Researcher: The target is the bacterial large ribosomal subunit protein uL29: MKARELQELRQGSSPQDLQEKVQDLKSELFNLRFQLATGQLENPMRIREVKKSIAQIKTILREKELRAFEQ

The starting nanobody, numbered sequentially along its chain, is: QVQLVESVGGLVQPGDSLRLSCAASGPTDPVKVMAWFRQVPGKEREFVSHITGDNVTDYADSVEGRFTISRDSAKRTVYLQMNTLAPEDTAAYYCAAALKYYLFLDDPSLYDSWGQGTLVTVSS

This is the structural model for those sequences.
């Protein structure tokens, strides 16, 4: 994801919205891996970008969880 | 069935601004992404912009900095503010809705519902 998009997620997305995005991106990743295995994927860099974005969103989700315990 | 209705477009001069709206009706709760595409006759639909339910936005490079997408959840409406319009922005503009989030949302086949389209003409 672009840096601007990650800031928008940090500022405005709920943990539930972030979890739903992760689930949808995992489905996208599965479809892209299938396309790669069948020779249909023209740009394998898309798999890398989806994997990176899942990790970035999970980091944001973890940051929000840790902040909730800092009382 | 989600139904999408675009506002009336228009004829404008280069440098002018125009705002499009797209009103959604029906079962809109599962909609995760709203987008704008445009099409010049004889060409494929081109991605313009999208917005998610949590207000994450993206733009095609050709419109970034000039166009702004926004939404009003109370009215179930998405807007496209088009500033600094040029003749190359002349197209039929389409609103679209998707039921799942994808990282790569520039593909028209990922969208589940479409508006009828509205013509924007920027004269020379």
């Amino acid at each position: 994801m672009k840096a601007r998009e990650l800031q928008e997620l940090r500022q405005g997305s709920s943990p539930q919205d972030l979890q739903e995005k992760v689930q949808d991106l995992k489905s996208e990743l599965f479809n892209l891996r299938f396309q790669l295995a069948t020779g249909q994927l023209e740009n394998p860099m898309r798999i890398r970008e989806v994997k990176k974005s899942i990790a970035q969103i999970k980091t944001i989700l973890r940051e929000k969880e840790l902040r909730a315990f800092e009382q | 069935q989600v139904q999408l209705v675009e506002s009336v477009g228009g004829l404008v001069q280069p440098g002018d601004s125009l705002r499009l709206s797209c009103a959604a009706s029906g079962p809109t709760d599962p909609v995760k992404v709203m987008a704008w595409f445009r099409q010049v006759p004889g060409k494929e639909r081109e991605f313009v912009s999208h917005i998610t339910g949590d207000n994450v936005t993206d733009y095609a490079d050709s419109v970034e900095g000039r166009f702004t997408i926004s939404r009003d959840s109370a009215k179930r409406t998405v807007y496209l503010q088009m500033n600094t319009l040029a003749p190359e922005d002349t197209a039929a503009y389409y609103c679209a809705a998707a039921l799942k989030y994808y990282l790569f949302l520039d593909d028209p086949s990922l969208y589940d519902s479409w508006g009828q389209g509205t013509l924007v003409t920027v004269s020379s």

Modeller: All structures and binding outcomes here are predictions from modelled interfaces, not measurements.

Researcher: The first trial pairs Thr28Ile in CDR1 with Lys100Arg in CDR3. What happens?

Modeller: The pair is predicted to be strongly advantageous and becomes the baseline. Neither mutated residue holds a steady target contact, and the old packing of Lys100 against target Asp24 goes, as does the backbone hydrogen bond from binder Tyr101 to it. Elsewhere, binder Tyr59 and Glu64 engage target Lys2, and Tyr59 packs against target Arg4. The benefit may be indirect, and neither mutation can be credited alone.

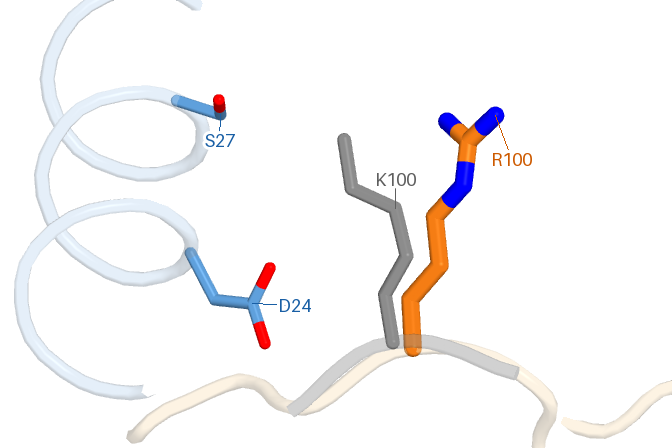
Lys100Arg near target Asp24 and Ser27, with the old side chain gray, the new one orange and target residues blue. In every panel, a dashed line is a polar contact in that particular model; only those that persist from model to model count as bonds in the text.

Researcher: What about Leu103Gly in CDR3?

Modeller: It is predicted to bind far worse. Leu103 nestles against target Met1, Glu49, Val50 and Ser53, with a backbone hydrogen bond to Glu28. With glycine, the nanobody cannot be placed reliably. Removing the side chain probably empties a hydrophobic contact and loosens the loop.

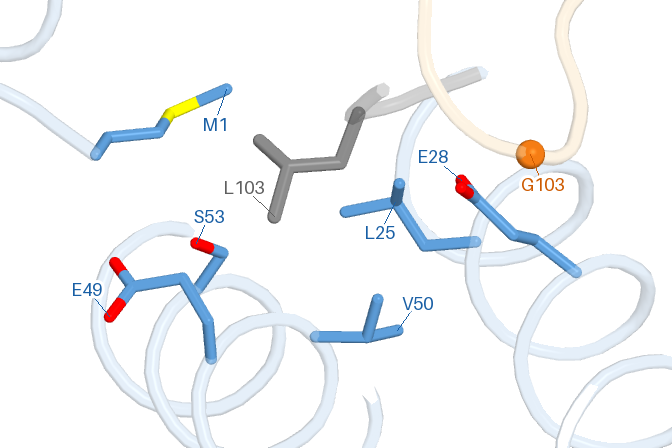
Leu103Gly laid onto the earlier pose, among target Met1, Leu25, Glu28, Glu49, Val50 and Ser53.

Researcher: And Asp54Tyr in CDR2?

Modeller: That is predicted to be damaging. Asp54 forms a salt bridge with target Lys21 and a hydrogen bond to Ser13, despite the like charge of nearby Asp17. Tyrosine keeps a bond to Ser13 and packs against Glu8, Leu9 and Lys21, but gives up the salt bridge. Binder Lys32 also switches from target Asp24 to Glu20. The new packing apparently cannot repay the lost charge pair and the rearrangement.

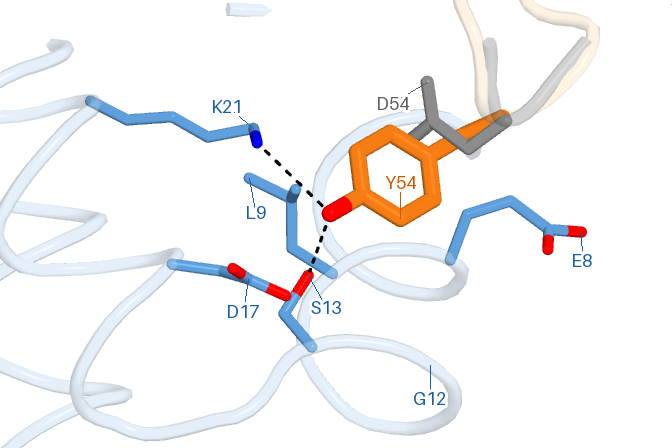
Asp54Tyr with the old binder laid onto the new pose, near target Glu8, Leu9, Ser13, Asp17 and Lys21.

Researcher: How does Tyr59His, also in CDR2, compare?

Modeller: It is predicted to be tolerated, with little change, so the baseline stays. Tyr59 packs against target Arg4 and makes a backbone hydrogen bond to Lys2, whereas histidine only grazes Lys2. Binder Glu64 loses its salt bridges to those residues, while binder Tyr101 regains its bond to target Asp24. These contacts around position 59 seem dispensable.

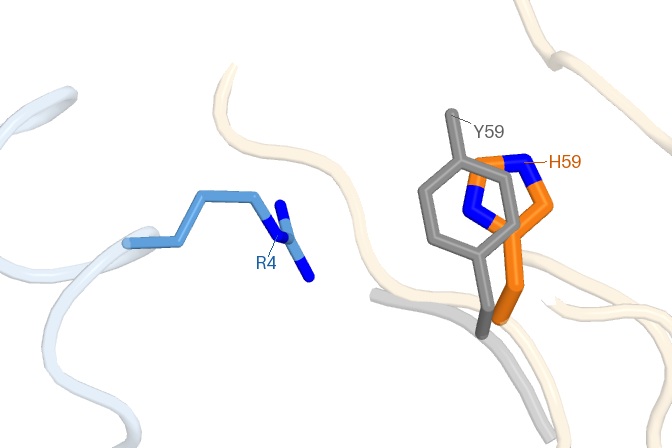
Tyr59His beside target Arg4.

Researcher: What does Thr52Asp do in that loop?

Modeller: The variant is predicted to bind much worse. Thr52 only brushes target Lys21, and although aspartate might seem a natural partner for lysine, no dependable pose emerges. The contacts don't explain it, but a charge here might be poorly solvated or disturb the loop.

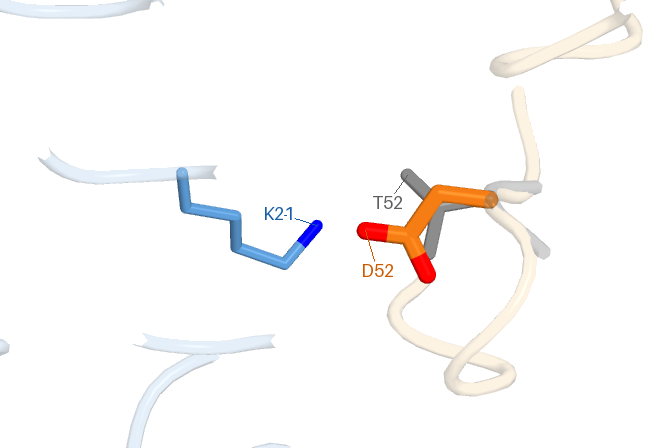
Thr52Asp laid onto the earlier pose, near target Lys21.

Researcher: Staying in CDR2, what about Thr57Tyr?

Modeller: This is predicted to be advantageous, and it joins the baseline. Threonine hydrogen bonds to target Arg4 and Glu8. Tyrosine retains a backbone bond to Arg4 and a hydrogen bond to Glu8, and also packs against both. A ring that lies along these long charged side chains while offering a polar group plausibly explains the gain. Binder Tyr101 recovers its bond to target Asp24, though binder Tyr59 lets go of target Lys2 and Arg4.

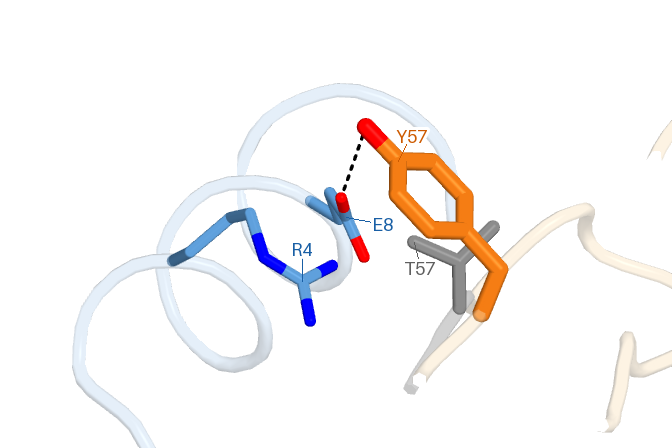
Thr57Tyr beside target Arg4 and Glu8.

Researcher: How does Arg100Leu fare in CDR3?

Modeller: It is predicted to be severely damaging. Arg100 makes only glancing contact with target Asp24, yet leucine leaves the binding pose uncertain. So light a contact hardly accounts for that. Positive charge may matter near this acidic surface even without a steady salt bridge.

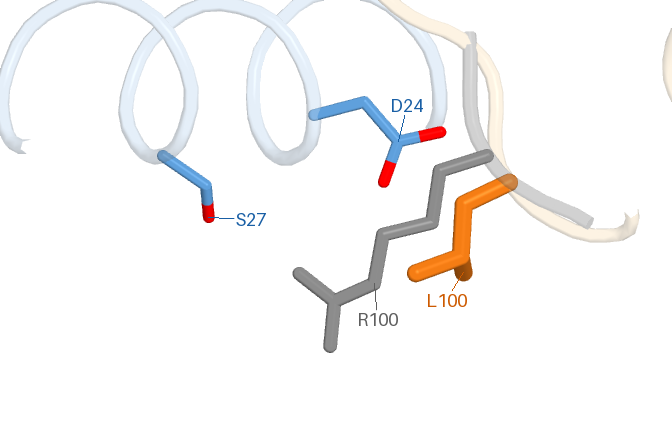
Arg100Leu laid onto the earlier pose, near target Asp24 and Ser27.

Researcher: Suppose Tyr57Thr is combined with Tyr101Phe in CDR3?

Modeller: Together they are predicted to bind far worse, and no reliable pose remains. In the baseline, Tyr57 rests on target Arg4 and Glu8, while Tyr101 packs against target Lys21, Asp24 and Leu25 and makes a backbone hydrogen bond to Asp24. The previous baseline holds a pose with Thr57 and differs from this variant only at 101, which implicates Tyr101Phe. The hydroxyl may matter, though the contacts don't show how.

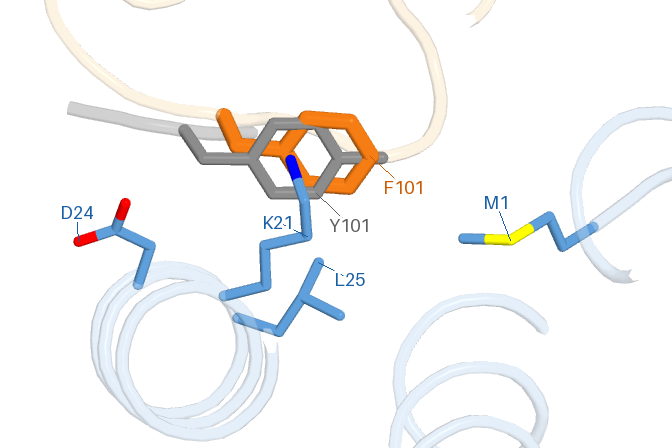
Tyr101Phe among target Met1, Lys21, Asp24 and Leu25.

Researcher: What about Asp58Glu in CDR2?

Modeller: A large loss of binding is predicted. Asp58 packs against target Lys2 and forms salt bridges with Lys2 and Arg4. Glutamate loses these but remains close to the like charge of target Glu5. One extra methylene seems to carry the carboxylate out of register, so reach matters as well as charge.

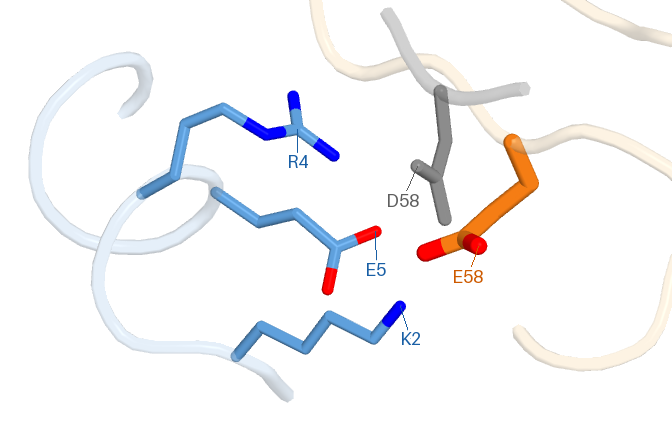
Asp58Glu near target Lys2, Arg4 and Glu5.

Researcher: And Phe104Ser in CDR3?

Modeller: It is predicted to bind worse. Phe104 lies against target Arg46, Glu49 and Val50 and makes a backbone hydrogen bond to Glu28. Serine keeps no steady contact, and binder Asp106 loses its salt bridge to target Arg46. The ring probably both covers this patch and positions the neighbouring loop.

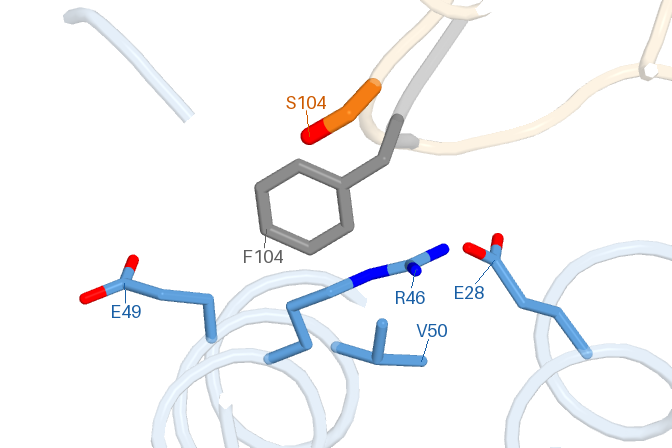
Phe104Ser near target Glu28, Arg46, Glu49 and Val50.

Researcher: What happens with Val56Glu in CDR2?

Modeller: The mutation is predicted to be highly damaging. Val56 packs against Glu5 and Leu9 in a target helix, and with glutamate the complex has no trustworthy pose. The likely trouble is a negative charge pressed against a hydrophobic leucine and another acid.

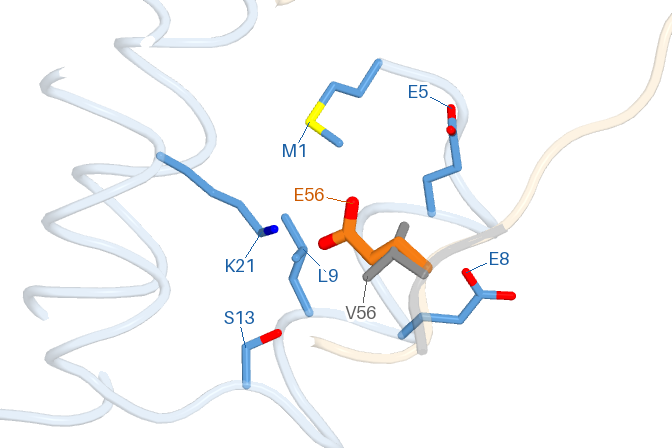
Val56Glu laid onto the earlier pose, near target Met1, Glu5, Glu8, Leu9, Ser13 and Lys21.

Researcher: How about Leu103Ile?

Modeller: Predicted binding is about the same, so the baseline keeps leucine. Isoleucine preserves the backbone bond to target Glu28 and the packing on Val50 and Ser53, trading Glu49 for Met1 and Leu25. Binder Arg100 gains a salt bridge to target Asp24, while binder Tyr101 stops packing on it. Set beside glycine, this suggests the site needs hydrophobic bulk but allows some variation in shape.

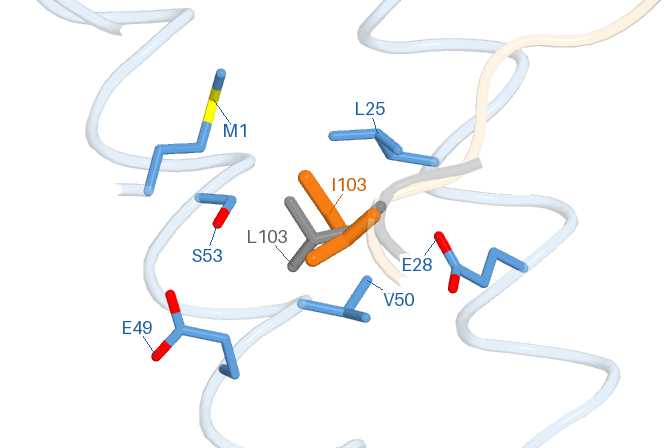
Leu103Ile among target Met1, Leu25, Glu28, Glu49, Val50 and Ser53.

Researcher: And Leu103Arg together with Phe104Met?

Modeller: That combination is predicted to bind much worse. The original residues cover the target around Glu49 and Val50 and bond to Glu28 through their backbones, while the variant cannot be confidently positioned. Arginine may bring charge into a hydrophobic contact, and methionine lacks the flat ring, but this trial cannot separate their effects.

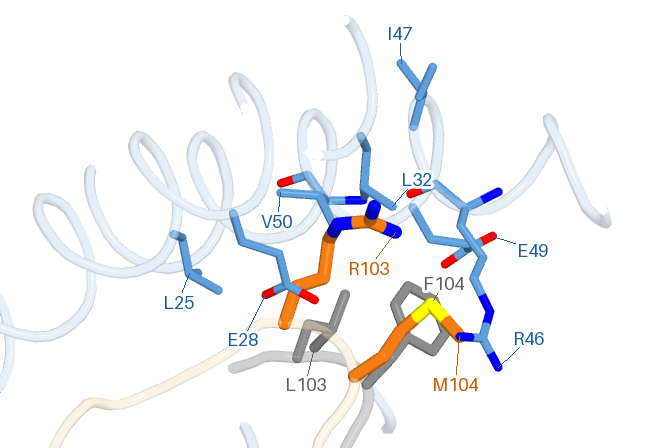
Leu103Arg and Phe104Met laid onto the earlier pose, near target Leu25, Glu28, Leu32, Arg46, Glu49 and Val50.

Researcher: What does Asn55Tyr do in CDR2?

Modeller: It is predicted to be very damaging. Asparagine and tyrosine alike only skim target Glu8, and binder Arg100 gains packing against target Asp24, so the contacts offer no explanation. Asparagine often supports tight turns, and the loop's shape may depend on it.

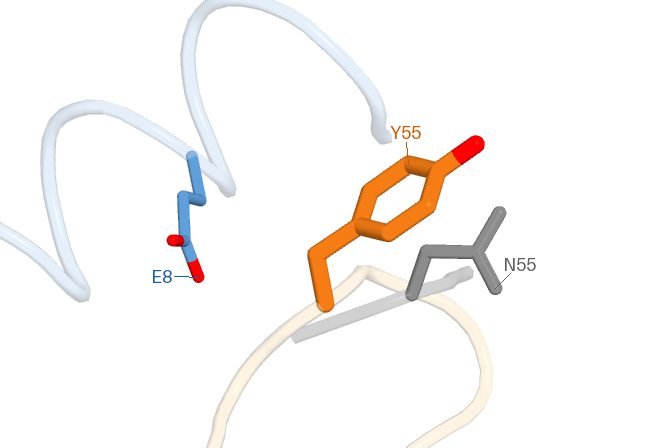
Asn55Tyr beside target Glu8.

Researcher: How does Tyr102His compare in CDR3?

Modeller: Histidine is predicted to bind worse. Tyr102 packs against target Glu28, whereas the smaller ring makes only faint contact with Leu25 and Glu28. The salt bridge between binder Asp106 and target Arg46 also disappears. Tyrosine's larger surface may help seat the loop.

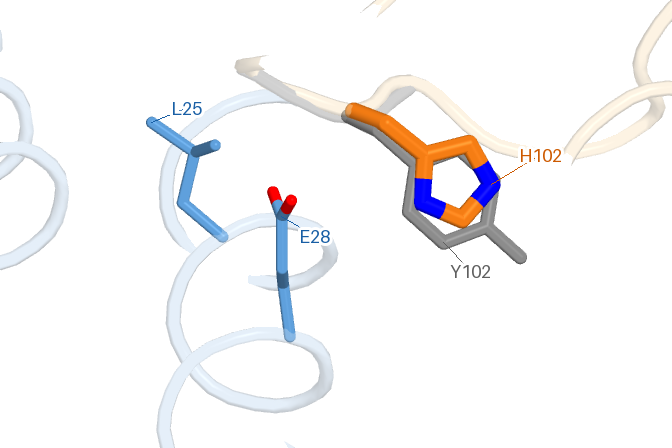
Tyr102His near target Leu25 and Glu28.

Researcher: What about Phe104His?

Modeller: This is predicted to be damaging. Histidine still packs against target Arg46 and adds a hydrogen bond to Glu49, but loses the packing on Glu49 and Val50 and the backbone bond to Glu28. Binder Asp106 again loses its salt bridge. As with serine, a smaller polar side chain seems a poor substitute for a broad hydrophobic ring.

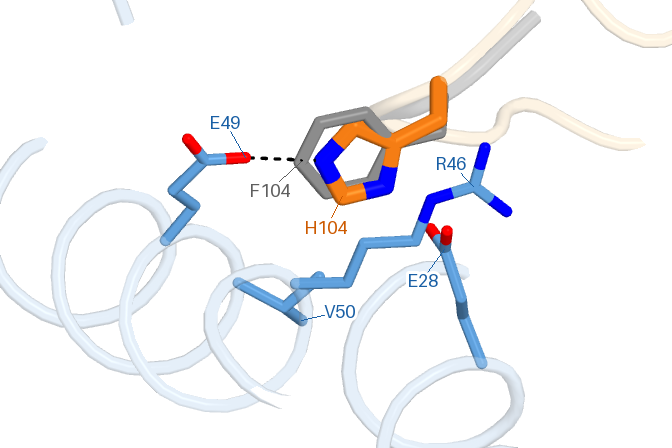
Phe104His among target Glu28, Arg46, Glu49 and Val50.

Researcher: And Arg100Gly?

Modeller: It is predicted to bind far worse. Arginine's light touch on target Asp24 gives way to an unresolved pose. Glycine may loosen CDR3, but leucine also loses the pose while lysine and arginine support one. The common thread may be a long, positively charged side chain.

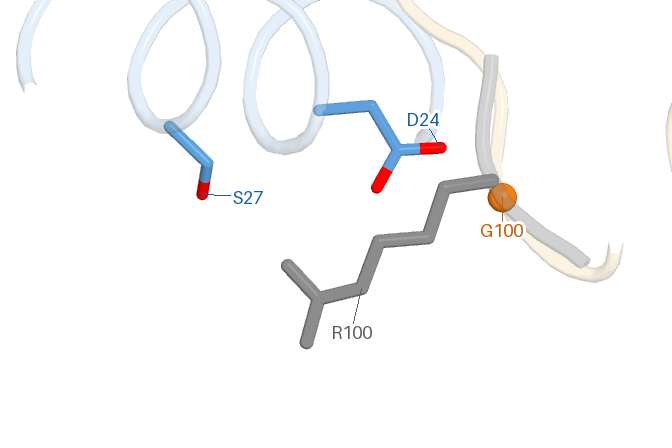
Arg100Gly laid onto the earlier pose, near target Asp24 and Ser27.

Researcher: Which design comes out best overall?

Modeller: The baseline carrying Thr28Ile, Thr57Tyr and Lys100Arg. It is predicted to bind far better than the start, with a confidently modelled interface.

Its sequence is: QVQLVESVGGLVQPGDSLRLSCAASGPIDPVKVMAWFRQVPGKEREFVSHITGDNVYDYADSVEGRFTISRDSAKRTVYLQMNTLAPEDTAAYYCAAALRYYLFLDDPSLYDSWGQGTLVTVSS

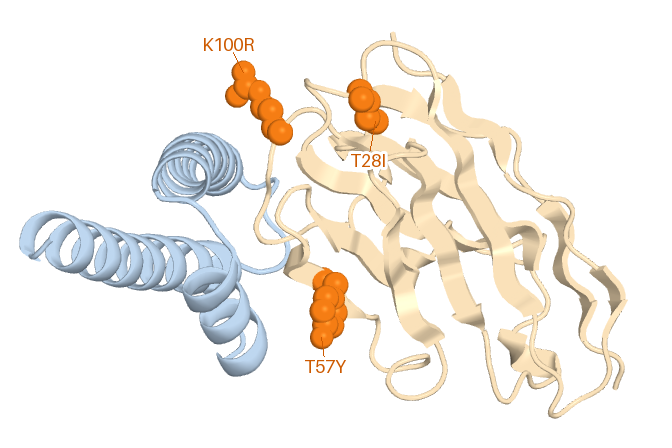
The final complex, with the target pale blue, the binder pale orange and side chains that differ from the start as orange spheres.

Researcher: What does this target want from a binder?

Modeller: The predictions favor well-placed charges around snug hydrophobic packing. In CDR2, that means Asp54 facing target Lys21, a small hydrophobic Val56 against target Leu9, Tyr57 along target Arg4 and Glu8, and the short acid Asp58 pairing with target Lys2 and Arg4.

In CDR3, they favor tyrosines at 101 and 102 against the target helix bearing Asp24 and Glu28, then leucine or isoleucine at 103 and phenylalanine at 104 around target Val50. Position 100 appears to want a long basic residue. Binder Lys32 and Asp106 add salt bridges to target Asp24 and Arg46, though neither is tested by mutation.

The predictions argue against acids at binder positions 52 and 56, a longer acid at 58, tyrosine at 54 or 55, removing the hydroxyl at 101, and shrinking the side chains at 102 to 104. Sparse contact does not make a position free to change: binder position 59 accepts histidine, but 52, 55 and 100 are all predicted to be sensitive.